The target, the homoprotocatechuate degradative operon repressor from Comamonadaceae: MSTAFAHRNLPRLLLQAREAVMAHNRPWLREHGLSDQQWRVLRVLGEHGTVETGRVAREAYILGPSLTGVLARMERDGLVHRTVHPVIPPKVEYRLTELGHSLGESFCGVWRWAERNLDAVATARTAFDARTASSRV

The starting binder, a nanobody numbered sequentially along its chain: QVQLQESGGGLVQAGGSLRLSCAASGNTFSIILMGWYRQAPGKEREFVAGIIEEKIYYADSVKGRFTISRDNAKNTVYLQMNSLKPEDTAVYYCAAYLEDTGEIYWGQGTQVTVSS

Here is the predicted structure of the unmutated complex.
Amino acid sequence: MSTAFAHRNLPRLLLQAREAVMAHNRPWLREHGLSDQQWRVLRVLGEHGTVETGRVAREAYILGPSLTGVLARMERDGLVHRTVHPVIPPKVEYRLTELGHSLGESFCGVWRWAERNLDAVATARTAFDARTASSRV
Amino acid sequence: QVQLQESGGGLVQAGGSLRLSCAASGNTFSIILMGWYRQAPGKEREFVAGIIEEKIYYADSVKGRFTISRDNAKNTVYLQMNSLKPEDTAVYYCAAYLEDTGEIYWGQGTQVTVSS
Repeated sequence: MSTAFAHRNLPRLLLQAREAVMAHNRPWLREHGLSDQQWRVLRVLGEHGTVETGRVAREAYILGPSLTGVLARMERDGLVHRTVHPVIPPKVEYRLTELGHSLGESFCGVWRWAERNLDAVATARTAFDARTASSRV
Repeated sequence: QVQLQESGGGLVQAGGSLRLSCAASGNTFSIILMGWYRQAPGKEREFVAGIIEEKIYYADSVKGRFTISRDNAKNTVYLQMNSLKPEDTAVYYCAAYLEDTGEIYWGQGTQVTVSS
């Protein structure tokens, strides 16, 4: 079925759907002391296992300078394990701890729901915006 | 970005000693290695000594003769070079590896010349 991409492009729709899911989870994350960036790191490590710092940055879309602070806080909270390989130059890798995996599983259902429902969320928002715009003076 | 400032090179007779120092400034929070490399004429740059976090590493060719140390408060590393040999003649480079960029930052280098 051809969609009206002339009105909405696919990259923009995907960004909107992502933000809708993140906005839904953000209050829970804040209640439990987690940032959006920490959640993205949990996902990357949960999916890929043991990962070098640079790849975590790329896969989580976090700038390198910001990422090292995020990882330090997660390590302090016992969510990730950091390994420094004694080669020159150093190779630094991260993986989830058992606690990190447990936390990631708590959010797994929300992410699966979001992935299955991206089009439905976009459709509902469009309908809401149309109703809200018509009711404005 | 990190800036590295080296000092202490020079000319010395075989068997003598020199002490190099290197101070890092700028965005130093993600430095996980500070240390020294050297490059002799016609050779590739090679690792000499370094501190990765709290662990010290030496190239085999300098073990027992060179000692690396660090002043954590000043982000400064020192290389005490004893029992110098003509084979130690090289340009010595301070190096810092930053986790957040995944890159090595280099000093300007300081010449060490050991005469026989």

The site combines a loop from Pro86 to Pro90, strands carrying Arg82, Val84, Val92 and Tyr94, and a helical surface including Thr53, Gly54 and Gly64, next to Glu52. The proline-rich loop, with Ile88, offers mostly nonpolar surface, while the rest mixes in polar and charged groups. All structures and binding effects described here are computed, and none is measured.

Problem. What happens with serine in place of Gly102, in the binder's CDR3?

Solution. The edit brings a predicted gain and is kept. Glycine has no steady contact, whereas serine rests against the target's Glu52 and hydrogen-bonds to the backbone of Gly54, probably adding an anchor. Elsewhere, binder Phe29 picks up target Gly64 and Pro65, while binder Tyr37 and Ile104 lose their contacts with the loop.

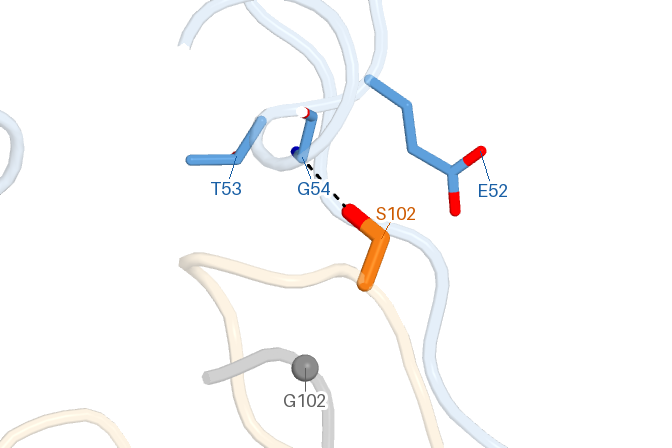
Serine in place of Gly102 near target Glu52, Thr53 and Gly54, with the old residue gray, the new orange and the target blue. Each close-up shows one of several predicted models, with close polar atoms joined by dashes; the text follows the consensus of the predictions, so the two can differ.

Problem. How does lysine fare in place of Tyr57, in CDR2?

Solution. The predicted loss is large. In the best design so far, tyrosine lies against the target's Ile88; with lysine, the binder cannot be placed reliably. A flexible, charged chain is presumably a poor substitute for a ring on this nonpolar surface.

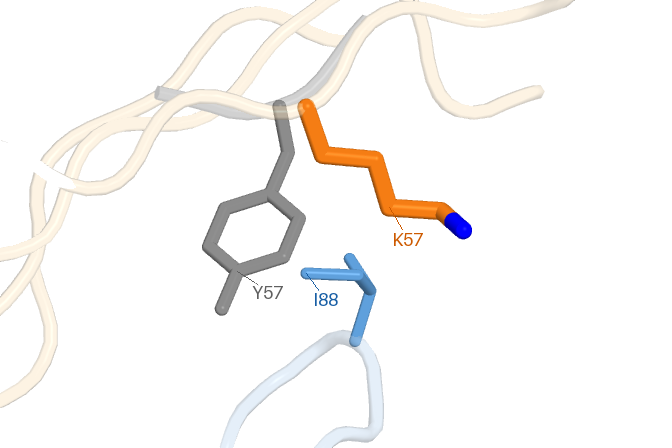
Lysine in place of Tyr57, laid onto the earlier design's pose, with target Ile88.

Problem. What does tryptophan do in place of Glu99, in CDR3?

Solution. It causes a large predicted loss. Glutamate forms a salt bridge with the target's Arg82, hydrogen-bonds to Thr53 and Tyr94, and packs against Thr53 and Val92. The variant has no dependable binding geometry, probably because tryptophan cannot reproduce that polar network.

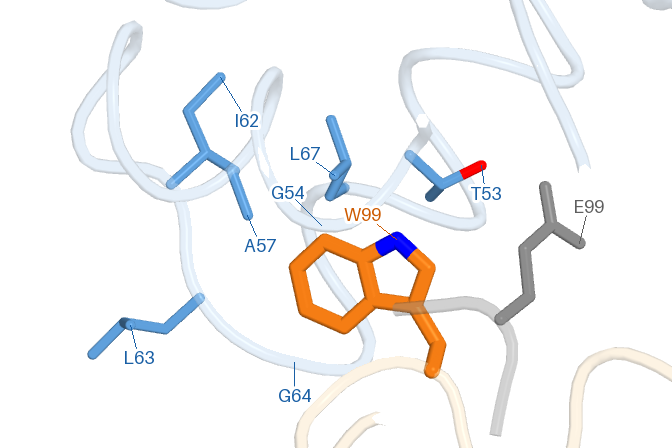
Tryptophan in place of Glu99, with target residues including Thr53, Gly54, Ala57 and Gly64.

Problem. And methionine in place of Glu99?

Solution. Again a large loss is predicted, and the binder's position is uncertain. Methionine is flexible and much nearer glutamate in size, which suggests that the missing carboxylate matters more than bulk.

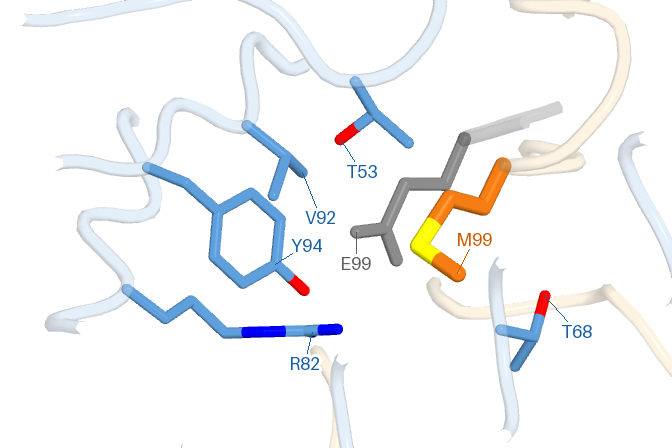
Methionine in place of Glu99, with target Thr53, Arg82, Val92 and Tyr94.

Problem. What follows from leucine in place of Ile52, in CDR2?

Solution. Predicted binding is essentially unchanged, so isoleucine stays. Leucine keeps the contact with the target's Pro90 and adds Val84, while binder Leu33 reaches target Ile88. Either isomer seems to supply enough nonpolar surface.

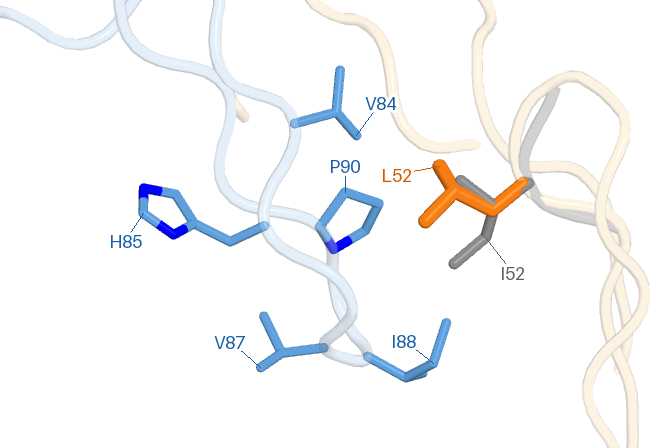
Leucine in place of Ile52, with target residues including Val84, Ile88 and Pro90.

Problem. What about phenylalanine in place of Ile32, in CDR1?

Solution. A large predicted loss follows. Isoleucine sits against the target's Pro90, but no convincing complex emerges with phenylalanine. Both are nonpolar, so the ring may simply be the wrong size or shape.

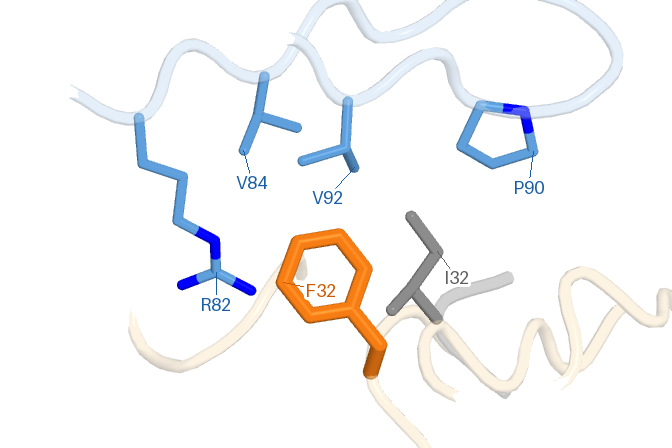
Phenylalanine in place of Ile32, with target Arg82, Val84, Pro90 and Val92.

Problem. How does the binder respond to leucine in place of Glu99?

Solution. This too is a large predicted loss, with no trustworthy placement. Leucine might cover the target's Val92, but it cannot pair with Arg82 or hydrogen-bond to Thr53 and Tyr94. Nonpolar packing alone appears insufficient here.

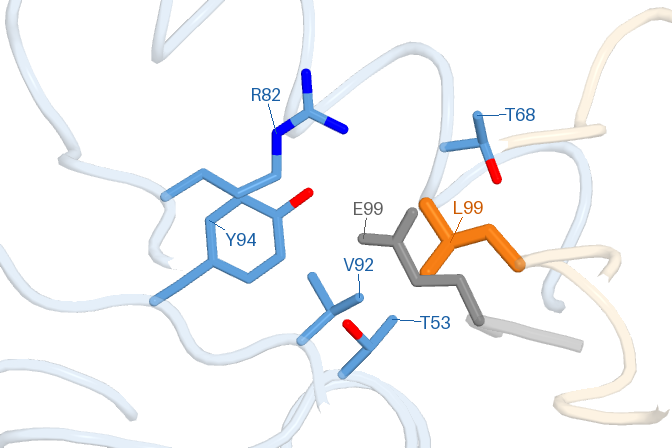
Leucine in place of Glu99, with target Thr53, Arg82, Val92 and Tyr94.

Problem. What is the effect of aspartate in place of Glu53, in the binder's CDR2?

Solution. The result is a predicted loss. Glutamate forms a salt bridge with the target's Arg82, whereas aspartate only grazes Arg82 and Val84. The charge is the same, but a chain one carbon shorter apparently cannot deliver it.

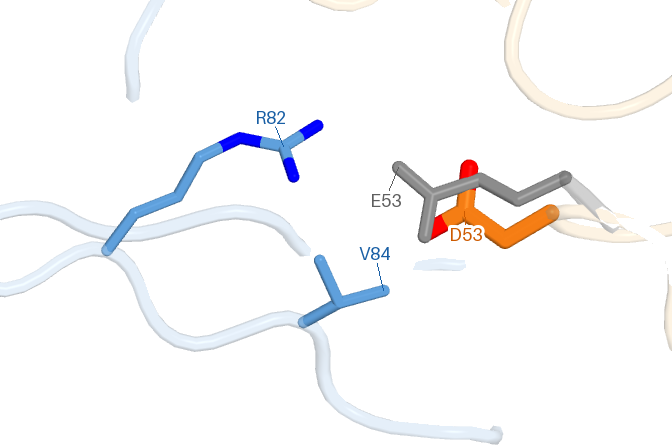
Aspartate in place of Glu53, with target Arg82 and Val84.

Problem. What comes of phenylalanine in place of Tyr97, in CDR3?

Solution. A gain is predicted, and the edit joins Ser102 in the best design so far. Tyrosine packs against the target's Pro89 and Pro90 and hydrogen-bonds to the Pro90 backbone; phenylalanine keeps only the Pro90 packing. The contacts do not explain the gain, though burying the hydroxyl may cost more than its bond returns.

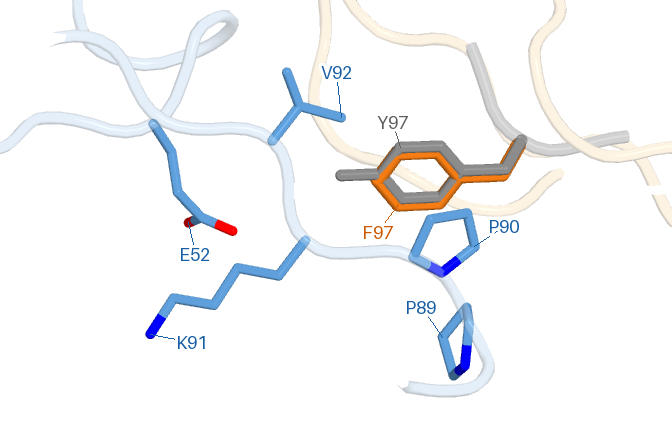
Phenylalanine in place of Tyr97, with target residues including Pro89, Pro90 and Val92.

Problem. How does aspartate do in place of Ser102?

Solution. It gives a large predicted loss. Aspartate preserves serine's contacts with the target's Glu52 and Gly54, but brings a negative charge close to Glu52, and repulsion is the likely cost. Around the target loop, binder Leu33 loses Pro89, and Ile88 trades binder Tyr57 for Ile52.

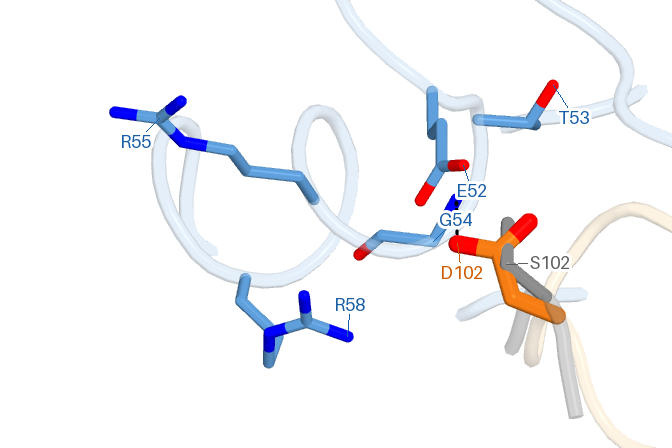
Aspartate in place of Ser102, with target residues including Glu52, Thr53 and Gly54.

Problem. And arginine in place of Ser102?

Solution. Here too the predicted loss is large. Although a positive charge could in principle pair with the target's Glu52, the variant finds no reliable fit. Arginine is probably too long for serine's spot beside the Gly54 backbone.

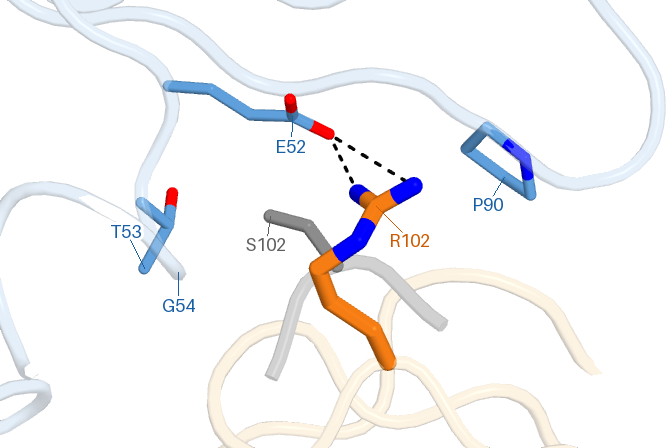
Arginine in place of Ser102, with target Glu52, Thr53, Gly54 and Pro90.

Problem. What happens with phenylalanine in place of Leu33, in CDR1?

Solution. The variant shows a predicted gain and becomes the best design so far. Leucine touches the target's Pro89 and Pro90, while phenylalanine spans Ile88 and Pro90. Binder Ile52 also gains target Ile88, and binder Ile104 regains Pro89, suggesting a snugger fit around the loop.

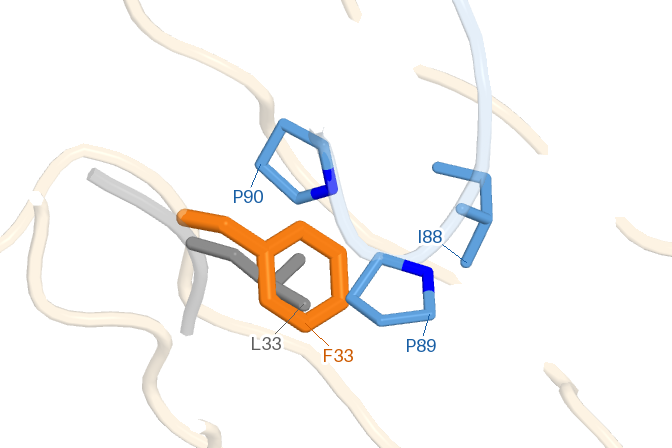
Phenylalanine in place of Leu33, with target Ile88, Pro89 and Pro90.

Problem. Now what about valine in place of Phe33?

Solution. The outcome is a large predicted loss. The ring's packing on the target's Ile88 and Pro90 gives way to an ill-defined complex. Valine is smaller than both leucine and phenylalanine, and probably leaves a gap.

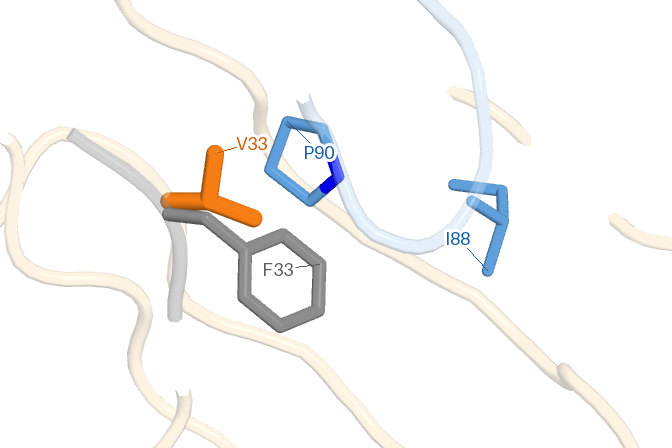
Valine in place of Phe33, with target Ile88 and Pro90.

Problem. What does serine do in place of Asp100, in CDR3?

Solution. The prediction hardly moves, and aspartate is retained. Aspartate rests on the target's Gly64, while serine just brushes Thr53, Gly54, Ala57 and Gly64. Neither that packing nor the charge seems to contribute much.

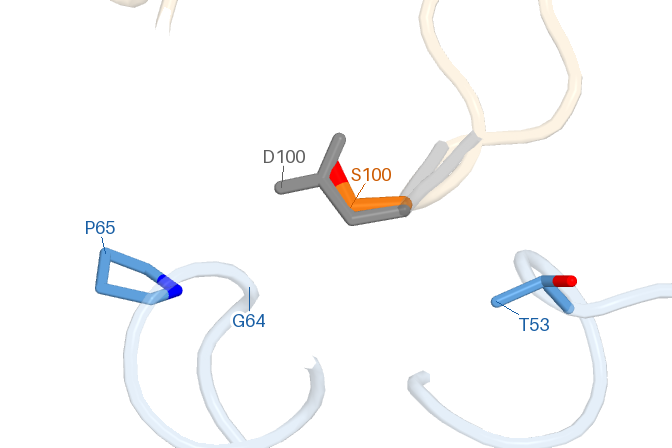
Serine in place of Asp100, with target Thr53, Gly64 and Pro65.

Problem. How does lysine fare in place of Phe97?

Solution. A large loss is predicted. Lysine exchanges packing on the target's Pro90 for packing on Pro89 and a hydrogen bond to the Pro90 backbone. Binder Ile32 gains target Val84, but binder Ser102 loses both Glu52 and Gly54. Since tyrosine also makes the backbone bond and trails phenylalanine, a ring on Pro90 seems to count for more.

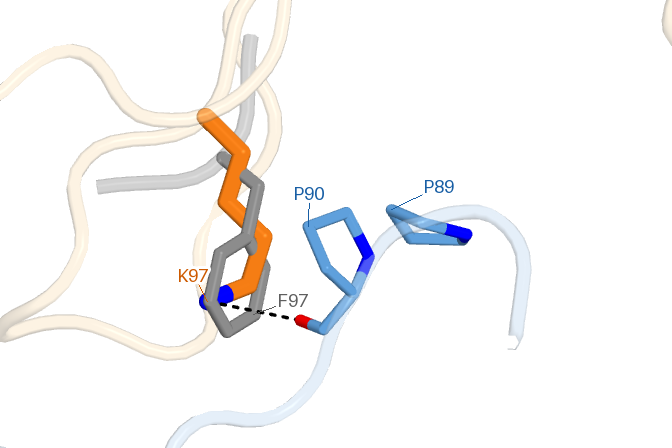
Lysine in place of Phe97, with target Pro89 and Pro90.

Problem. What follows from glutamate in place of Ile32?

Solution. It produces a large predicted loss. Isoleucine now packs against the target's Pro90 and Val92, which glutamate gives up for a salt bridge with Arg82. Binder Phe97 gains target Pro89 and binder Ser102 bonds to the Thr53 backbone, while binder Ile52 loses Ile88. Arg82 already has acidic partners, so another probably cannot repay the lost nonpolar packing.

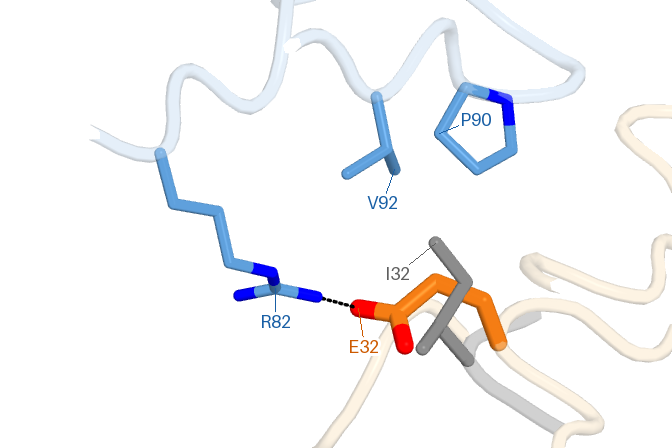
Glutamate in place of Ile32, with target Arg82, Pro90 and Val92.

The best design overall carries Phe33, Phe97 and Ser102: QVQLQESGGGLVQAGGSLRLSCAASGNTFSIIFMGWYRQAPGKEREFVAGIIEEKIYYADSVKGRFTISRDNAKNTVYLQMNSLKPEDTAVYYCAAFLEDTSEIYWGQGTQVTVSS

It represents a large predicted gain over the start, and its modelled interface is moderately confident.

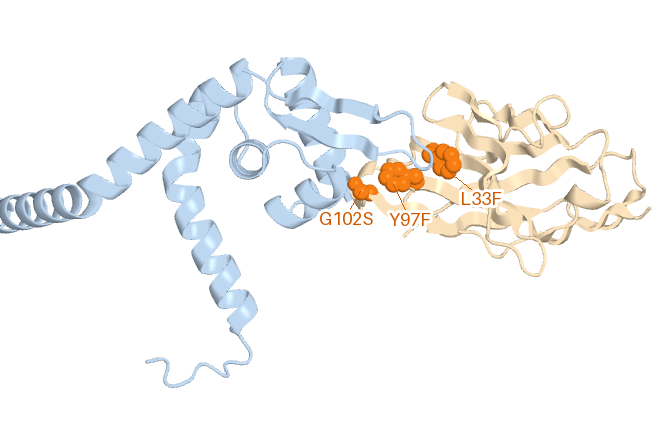
The final complex, target pale blue and binder pale orange, with side chains that differ from the start as orange spheres.

For this target, the predictions favor a nonpolar cradle around Ile88, Pro89 and Pro90. On the binder, that means phenylalanine at 33 and 97, isoleucine at 32, isoleucine or leucine at 52, and tyrosine at 57. Binder Phe47, Ile104 and Phe29 also make contact, but are untested.

Beside the cradle, they favor glutamate at binder positions 53 and 99, both reaching the target's Arg82, with Glu99 also bonding to Thr53 and Tyr94. Position 102 does best with small, neutral serine against target Glu52 and Gly54, while 100 accepts aspartate or serine.

They disfavor charges in the cradle, a ring at 32, a small side chain at 33, a shorter acid at 53, nonpolar residues at 99, and an acidic or long basic residue at 102.